# Side-chain substitutions in a minibinder against an LprI-like protein

A methionine, set where a glycine-rich loop gave way to a helix, was the landmark of this site on the target, a lysozyme inhibitor LprI-like N-terminal domain-containing protein.

Target sequence: MKTAILTAAMVLAMPAFAFSQDKCYDDAKDQAALNECADAAFKKSDMKLNELYKQIEARLNDDADAKKLLIQAQRDWVKFRDAECSFQTAEAAGGSMMPMLVAQCMDSLAQARVKDFEGYLNCEEGDMSCPVPAAN

Starting binder, a helical protein of 83 residues: GFPLLRKIIGLIFFFLRKMERDGPPSEAKLDDVADAIEIFEQGLAKKAPSMTEEERREFEEELAEARRRFEAARRRAEAARRQ

Computed backbone of the complex, before any changes:
Amino acid sequence: MKTAILTAAMVLAMPAFAFSQDKCYDDAKDQAALNECADAAFKKSDMKLNELYKQIEARLNDDADAKKLLIQAQRDWVKFRDAECSFQTAEAAGGSMMPMLVAQCMDSLAQARVKDFEGYLNCEEGDMSCPVPAAN
Amino acid sequence: GFPLLRKIIGLIFFFLRKMERDGPPSEAKLDDVADAIEIFEQGLAKKAPSMTEEERREFEEELAEARRRFEAARRRAEAARRQ
């Protein structure tokens, strides 16, 4: 009687990992190919982040002090990203999946930072907490 | 709780499902899964003192299932090589 419940519960618990819904991952034939999929995803989010960074930087051209704060904040964020992803994946050290797990962590953090930068670029009028002036 | 362990076990079952759909797995695929199982087992042992009894039991059941399916895949690969 309990065997059927156990089997169903184990299957339902496993899909928390989003591998199987990405064609790059579905087509990958080994761990090296999965590592490449994760690296490509991070490079894409990193490229997007760099594009937004340049837009914010351009809006700060008349405010050298704010631009200096932006530069320092982003440098510190990169150090945080690297340290956090090393911390999150430390128990996979030495495993062939380690590069994939690190890249997925970095991609997740980069996507969150992209949302932050998109918010800065699209503040509502009169938002006194917005660090970035409106486009003109 | 225990997001890295959940990611690793998810990876293991992702590989097992692919190996069960495809023909006999290559040695490289078997090595990748064996590596992931070893890393998961080491992490489970390290984190066990901080787990509830239910959490530990669930992870141990997942590990046991992964090992059963991995061994079946290994035997299919061995049988194919003996042809």
């Amino acid at each position: 009687m309990k065997t059927a419940i156990l089997t169903a519960a184990m299957v339902l618990a496993m899909p928390a990992f989003a591998f199987s819904q990405d064609k790059c991952y579905d087509d990958a034939k080994d761990q090296a190919a999965l590592n490449e999929c994760a690296d490509a995803a991070f490079k894409k989010s990193d490229m997007k982040l760099n594009e937004l960074y340049k837009q914010i930087e351009a809006r700060l051209n008349d405010d050298a002090d704010a631009k200096k704060l932006l530069i320092q904040a982003q440098r510190d964020w990169v150090k945080f990203r690297d340290a956090e992803c090393s911390f999150q994946t430390a128990e996979a050290a030495g495993g062939s999946m380690m590069p994939m797990l690190v890249a997925q962590c970095m991609d997740s953090l980069a996507q969150a930072r992209v949302k932050d930068f998109e918010g800065y670029l699209n503040c509502e009028e009169g938002d006194m907490s917005c660090p970035v002036p409106a486009a003109n | 709780g225990f997001p890295l362990l959940r990611k690793i076990i998810g990876l293991i079952f992702f590989f097992l499902r692919k190996m069960e759909r495809d023909g006999p797995p290559s040695e490289a695929k078997l090595d990748d899964v064996a590596d992931a199982i070893e890393i998961f087992e080491q992490g489970l042992a390290k984190k066990a003192p901080s787990m509830t009894e239910e959490e530990r039991r669930e992870f141990e059941e997942e590990l046991a299932e992964a090992r059963r399916r991995f061994e079946a895949a290994r035997r299919r690969a061995e049988a194919a090589r003996r042809q």

All structures and outcomes here were computed, and none was tested experimentally. Each variant carried substitutions in the binder and was compared with the reference, the best design up to that point.

1. A28→V enlarged an alanine in helix 2, whose contacts were unknown because the starting design could not be placed reliably. The variant was predicted to bind far more tightly and became the reference. V28 rested against target D30, suggesting that a little extra nonpolar surface helped seat the helix.

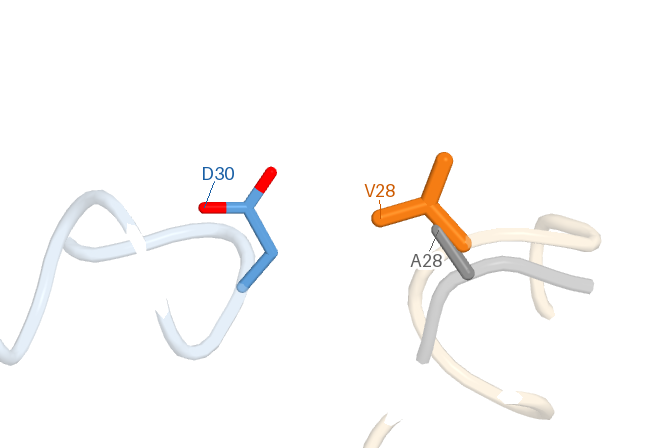
A28→V beside target D30, with the old side chain gray, the new one orange and target residues blue. The close-ups each come from a single predicted structure, whose polar contacts are dashed; the text counts only contacts that most of the models share.

2. I39→F + A64→E changed a helix 2 isoleucine lying against target A92, G95 and M97, and a helix 3 alanine with no lasting target contact. The pair was computed to be highly unfavorable, and no reliable binding mode remained. The ring may have crowded the target loop, but neither substitution was tested alone.

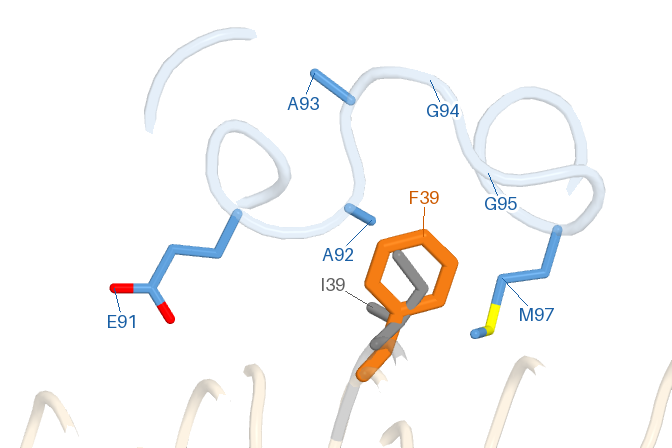
I39→F with target E91 through G95 and M97.

3. I8→M altered a helix 1 residue that made no consistent contact with the target. Predicted binding was much weaker, and the binder's placement became uncertain. Interface contacts did not explain this; perhaps the branched isoleucine supported the binder's own fold.

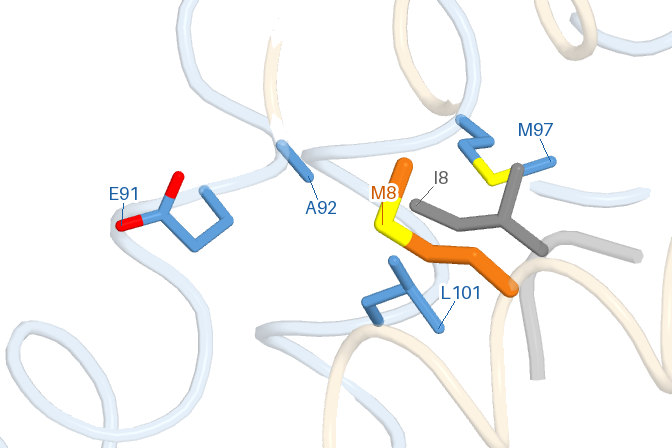
I8→M near target E91, A92, M97 and L101.

4. In A36→Q + E62→D, the helix 2 alanine had grazed target M97, while the helix 3 glutamate had no regular partner on the target. This variant was predicted to bind far more weakly and lacked a dependable pose. Glutamine might have been too large beside the methionine, though aspartate could also have destabilized helix 3.

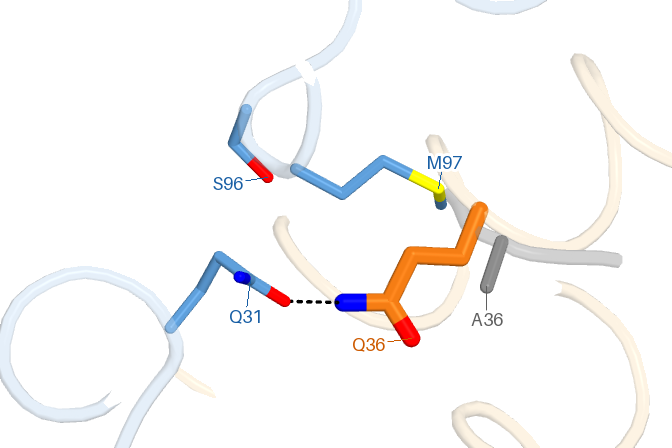
A36→Q near target Q31, S96 and M97.

5. K7→Y replaced a helix 1 lysine that leaned on target L101. The substitution was computed to be strongly unfavorable, leaving no trustworthy contacts to inspect. A rigid ring presumably fitted this spot less well than a flexible, charged chain.

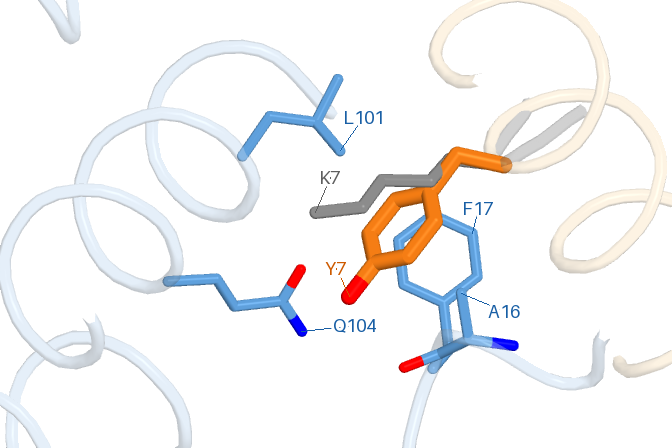
K7→Y, overlaid on the reference pose, with target A16, F17, L101 and Q104.

6. F14→Y added a hydroxyl to a helix 1 ring that sat against target F19 and L34. Much weaker binding was predicted, with no well-defined complex. In this reference, the hydroxyl may have been difficult to accommodate among nonpolar neighbors.

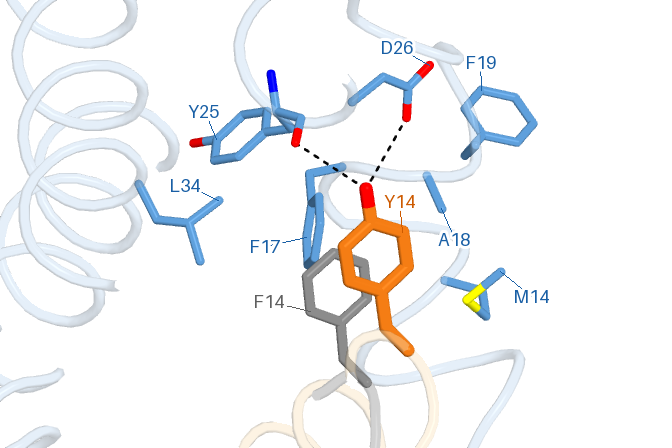
F14→Y among target F19, Y25, D26 and L34.

7. K29→Q changed a helix 2 lysine that lay against the target's own K29. The variant was predicted to bind far more tightly and took over as the reference. Binder Q29 hydrogen-bonded to the backbone of target K29. Elsewhere, binder K7 gained a hydrogen bond to target Q104, and binder K46 lost its salt bridge to target E91. Exchanging like-charge repulsion for a hydrogen bond was the likely benefit.

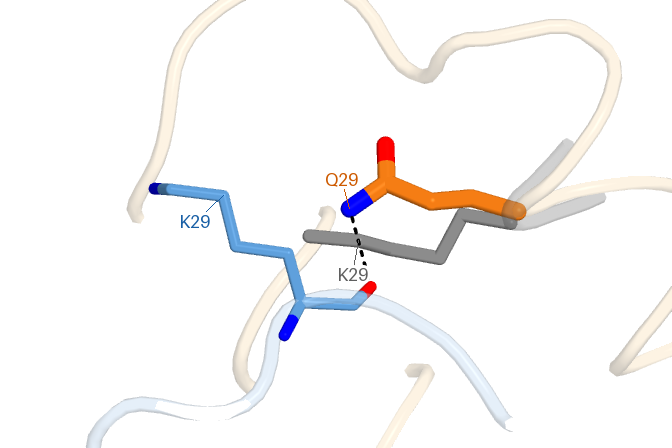
Binder K29→Q beside target K29.

8. L11→Y + F15→N replaced two helix 1 residues: the leucine had touched target F19, M97 and M100, and the phenylalanine target D30, Q31 and L34. Together they were computed to be unfavorable. Y11 met target Y25 and M100 and hydrogen-bonded to Q104, while N15 only brushed target Q31 and L34. Binder F14 and K18 picked up target Y25, but binder Q29 lost its hydrogen bond. The losses apparently outweighed the gains.

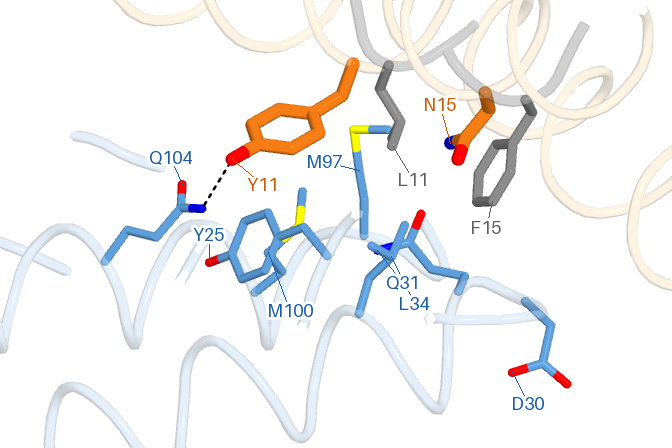
L11→Y + F15→N with target Y25, Q31, L34, M97, M100 and Q104.

9. K7→H exchanged the lysine that now hydrogen-bonded to target Q104. The variant was predicted to bind more weakly. H7 kept that bond and added contact with target F19 and L101, while the salt bridge to target E91 moved from binder K47 to K46. These contacts did not account for the decline, although both rings tried here had fared worse than lysine.

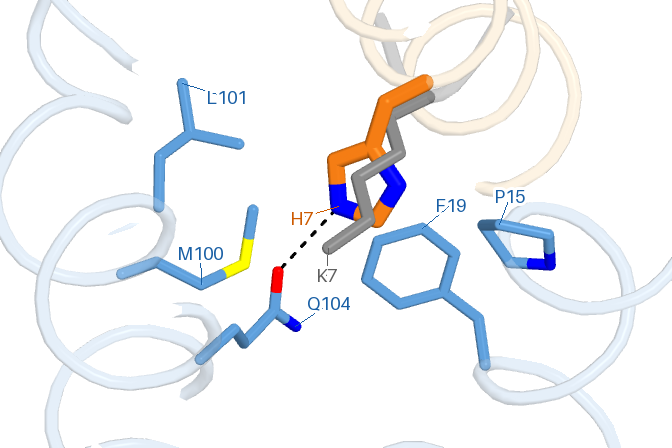
K7→H with target F19, M100, L101 and Q104.

10. G10→E + F15→L changed a helix 1 glycine that skimmed target A16, and the phenylalanine on target D30, Q31 and L34. The combination was computed to be favorable, and both substitutions entered the reference. E10 lightly touched target F17 and F19, as L15 did target Q31 and L34. Binder F14 and K18 engaged target Y25, and binder K46 regained its salt bridge, though K7 lost its bond to target Q104. Better seating of helix 1, or greater helix stability without glycine, could have contributed.

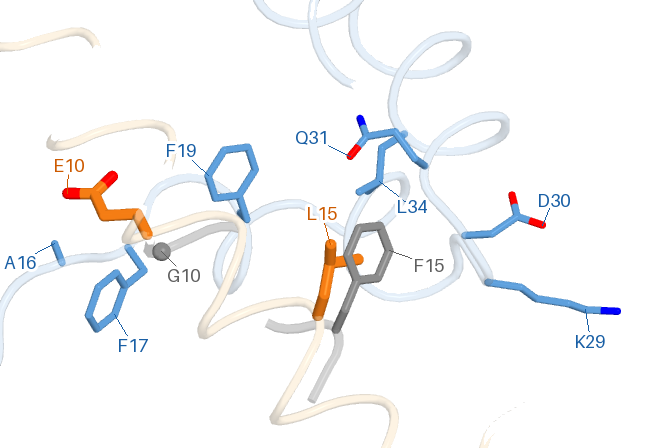
G10→E + F15→L with target A16, F17, F19, D30, Q31 and L34.

11. L11→K + A36→L altered the leucine resting on target M97 and M100 and the alanine at the edge of M97. Binding was predicted to be far weaker, and the binder had no settled position. Either a charge against the methionines or crowding at position 36 could have been responsible.

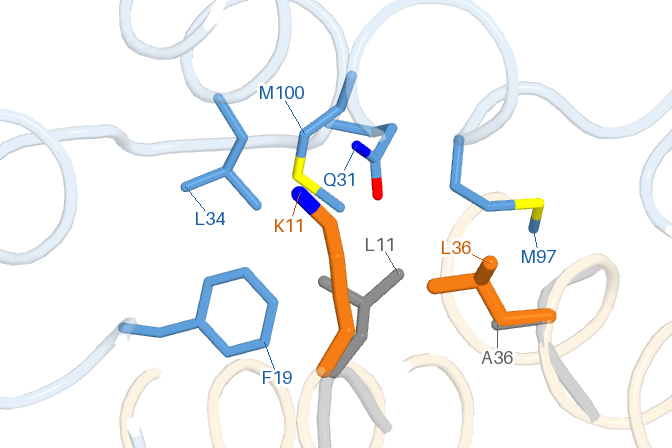
L11→K + A36→L, overlaid on the reference pose, with target F19, Q31, L34, M97 and M100.

12. E10→Y + K47→R involved two glancing contacts, the glutamate's with target F17 and F19 and the helix 2 lysine's with target E91. Predicted binding was about the same, so the reference stood. Y10 lay against target F19 and R47 formed a salt bridge with target E91, perhaps too peripherally to matter.

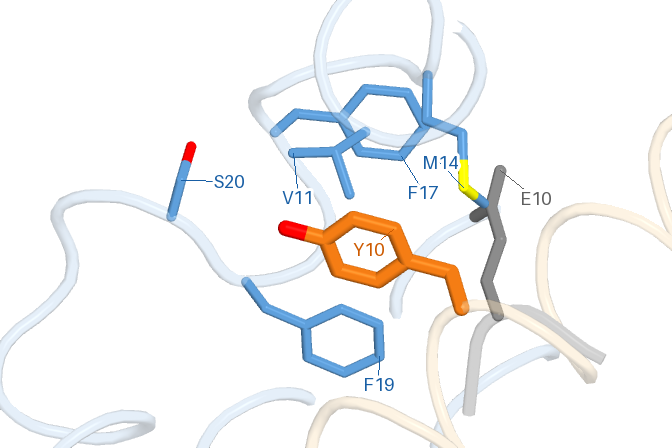
E10→Y near target M14, F17, F19 and S20.

13. L4→F enlarged a helix 1 leucine nestled against target T89, E91 and L101. The substitution was computed to be roughly neutral and was not kept. F4 contacted target E91 and A92, and gains elsewhere included binder K7's hydrogen bond to target Q104. The ring seemed to trade one set of contacts for a comparable one.

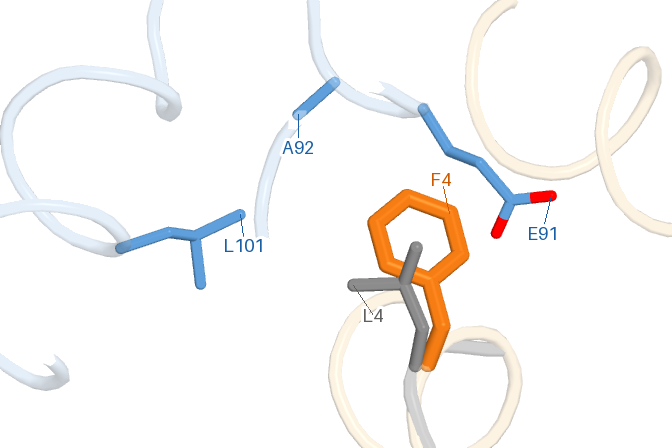
L4→F with target E91, A92 and L101, the reference binder overlaid on the variant's pose.

14. D35→S shortened a helix 2 aspartate that hydrogen-bonded to both the backbone and side chain of target S96. The variant was predicted to bind more weakly. S35 merely grazed target G95, S96 and M97, probably lacking the reach and the paired oxygens of the carboxylate.

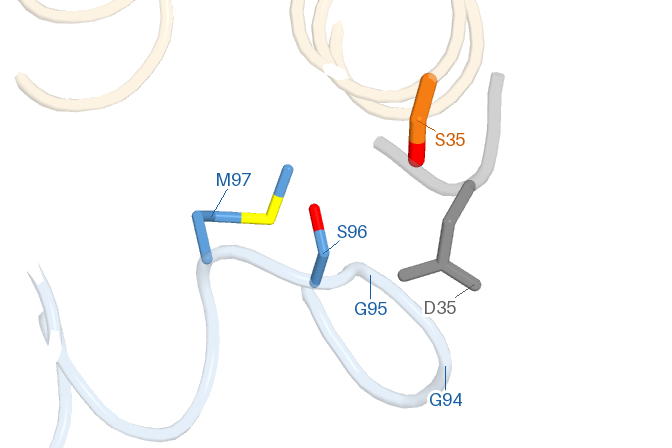
D35→S beside target G94, G95, S96 and M97.

15. F14→Y was tried again, with the phenylalanine now against target F19, S20 and Y25. Predicted binding hardly changed, and the reference stayed. Y14 contacted target A16, F19 and Y25, and hydrogen-bonded to the target backbone at F19, Y25 and D26 and to the D26 side chain. Those bonds may only have repaid the cost of stripping water from the hydroxyl. The contrast with variant 6 suggested that tolerance depended on the surrounding binder sequence.

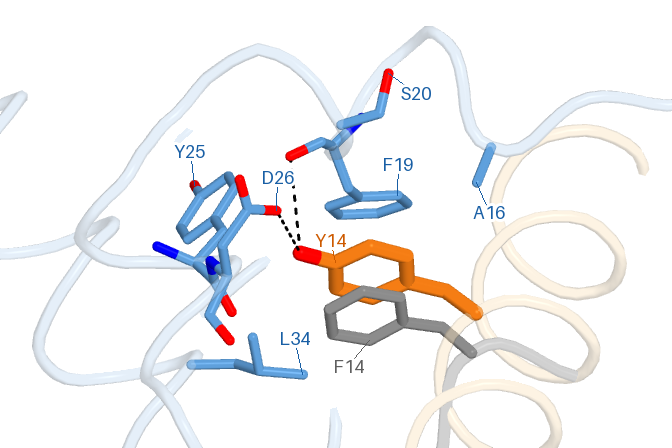
F14→Y with target A16, F19, S20, Y25 and D26.

16. I8→V trimmed an isoleucine that now just reached target L101. The change was computed to be about neutral and was not carried forward. V8 made the same faint contact. Taken with variant 3, this hinted that a β-branched side chain suited the position, though the references differed.

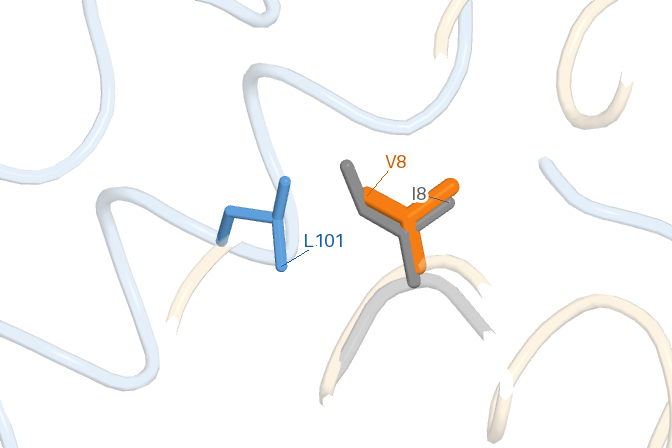
I8→V near target L101.

17. K18→R + I39→F changed a helix 1 lysine hydrogen-bonded to the backbone of target Y25, D26 and A28, and the isoleucine on target A92, G95 and M97. Weaker binding was predicted. R18 kept only the bond to target A28, while F39 spread along target A92 through G95 and M97. Lost hydrogen bonds or the ring's bulk could have explained the result.

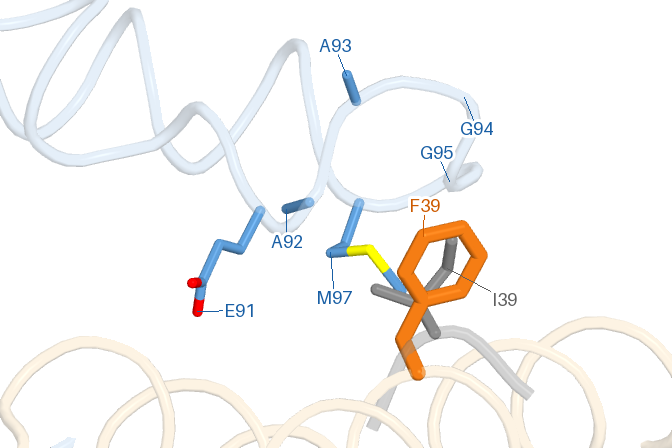
I39→F alongside target E91 through G95 and M97.

18. K18→M removed the charged group that bonded to the backbone of target Y25, D26 and A28. The variant was predicted to bind about as tightly as the reference, which was retained. M18 lay against target A28, K29 and L34, while binder K7 bonded to target Q104 and binder F14 reached target F17. These contacts plausibly compensated for the lost bonds.

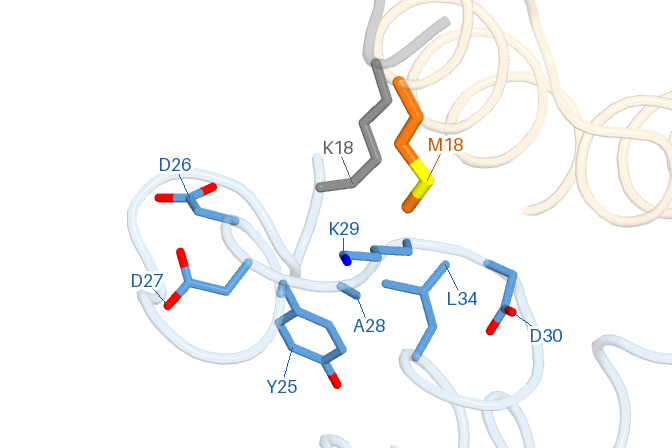
K18→M with target Y25 through D30 and L34.

The best design was variant 10, which carried G10→E + F15→L + A28→V + K29→Q. It had a confidently modelled interface and was predicted to bind far more tightly than the start.

Final sequence: GFPLLRKIIELIFFLLRKMERDGPPSEVQLDDVADAIEIFEQGLAKKAPSMTEEERREFEEELAEARRRFEAARRRAEAARRQ

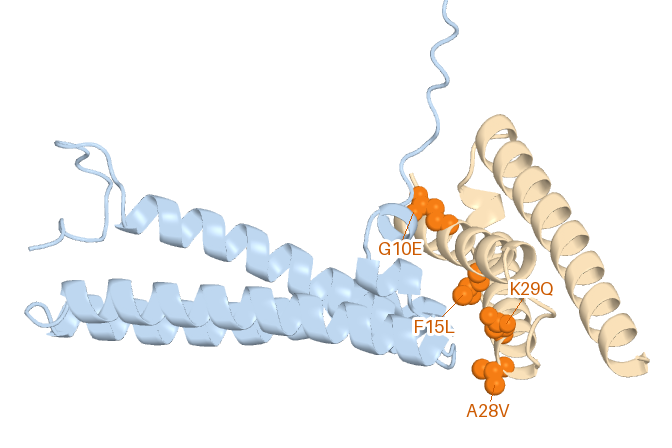
The whole final complex, with the target pale blue, the binder pale orange and side chains that differ from the start as orange spheres.

On binder helix 2, the predictions most clearly favored valine at 28, against target D30, and neutral glutamine at 29, bonded to the backbone of target K29. They also preferred aspartate to serine at 35, facing target S96. Binder D32 bonded to target Q31, binder I39 covered target A92, G95 and M97, and binder K46 paired with target E91.

On helix 1, the favored design placed nonpolar side chains at 4, 11 and 14, against target L101, the M97 and M100 pair, and the F19 and Y25 rings, respectively. Position 7 did best with a flexible lysine, whereas 18 accepted either lysine or methionine.

The predictions argued against rings at binder position 7, methionine at 8 and lysine at 29, and tolerated tyrosine at 14 in only one setting. Polar groups at 11, larger residues at 36 and phenylalanine at 39 were also suspect, although each was tried only alongside another substitution. Around target M97, the safest predicted choice remained the aliphatic set of binder L11, A36 and I39.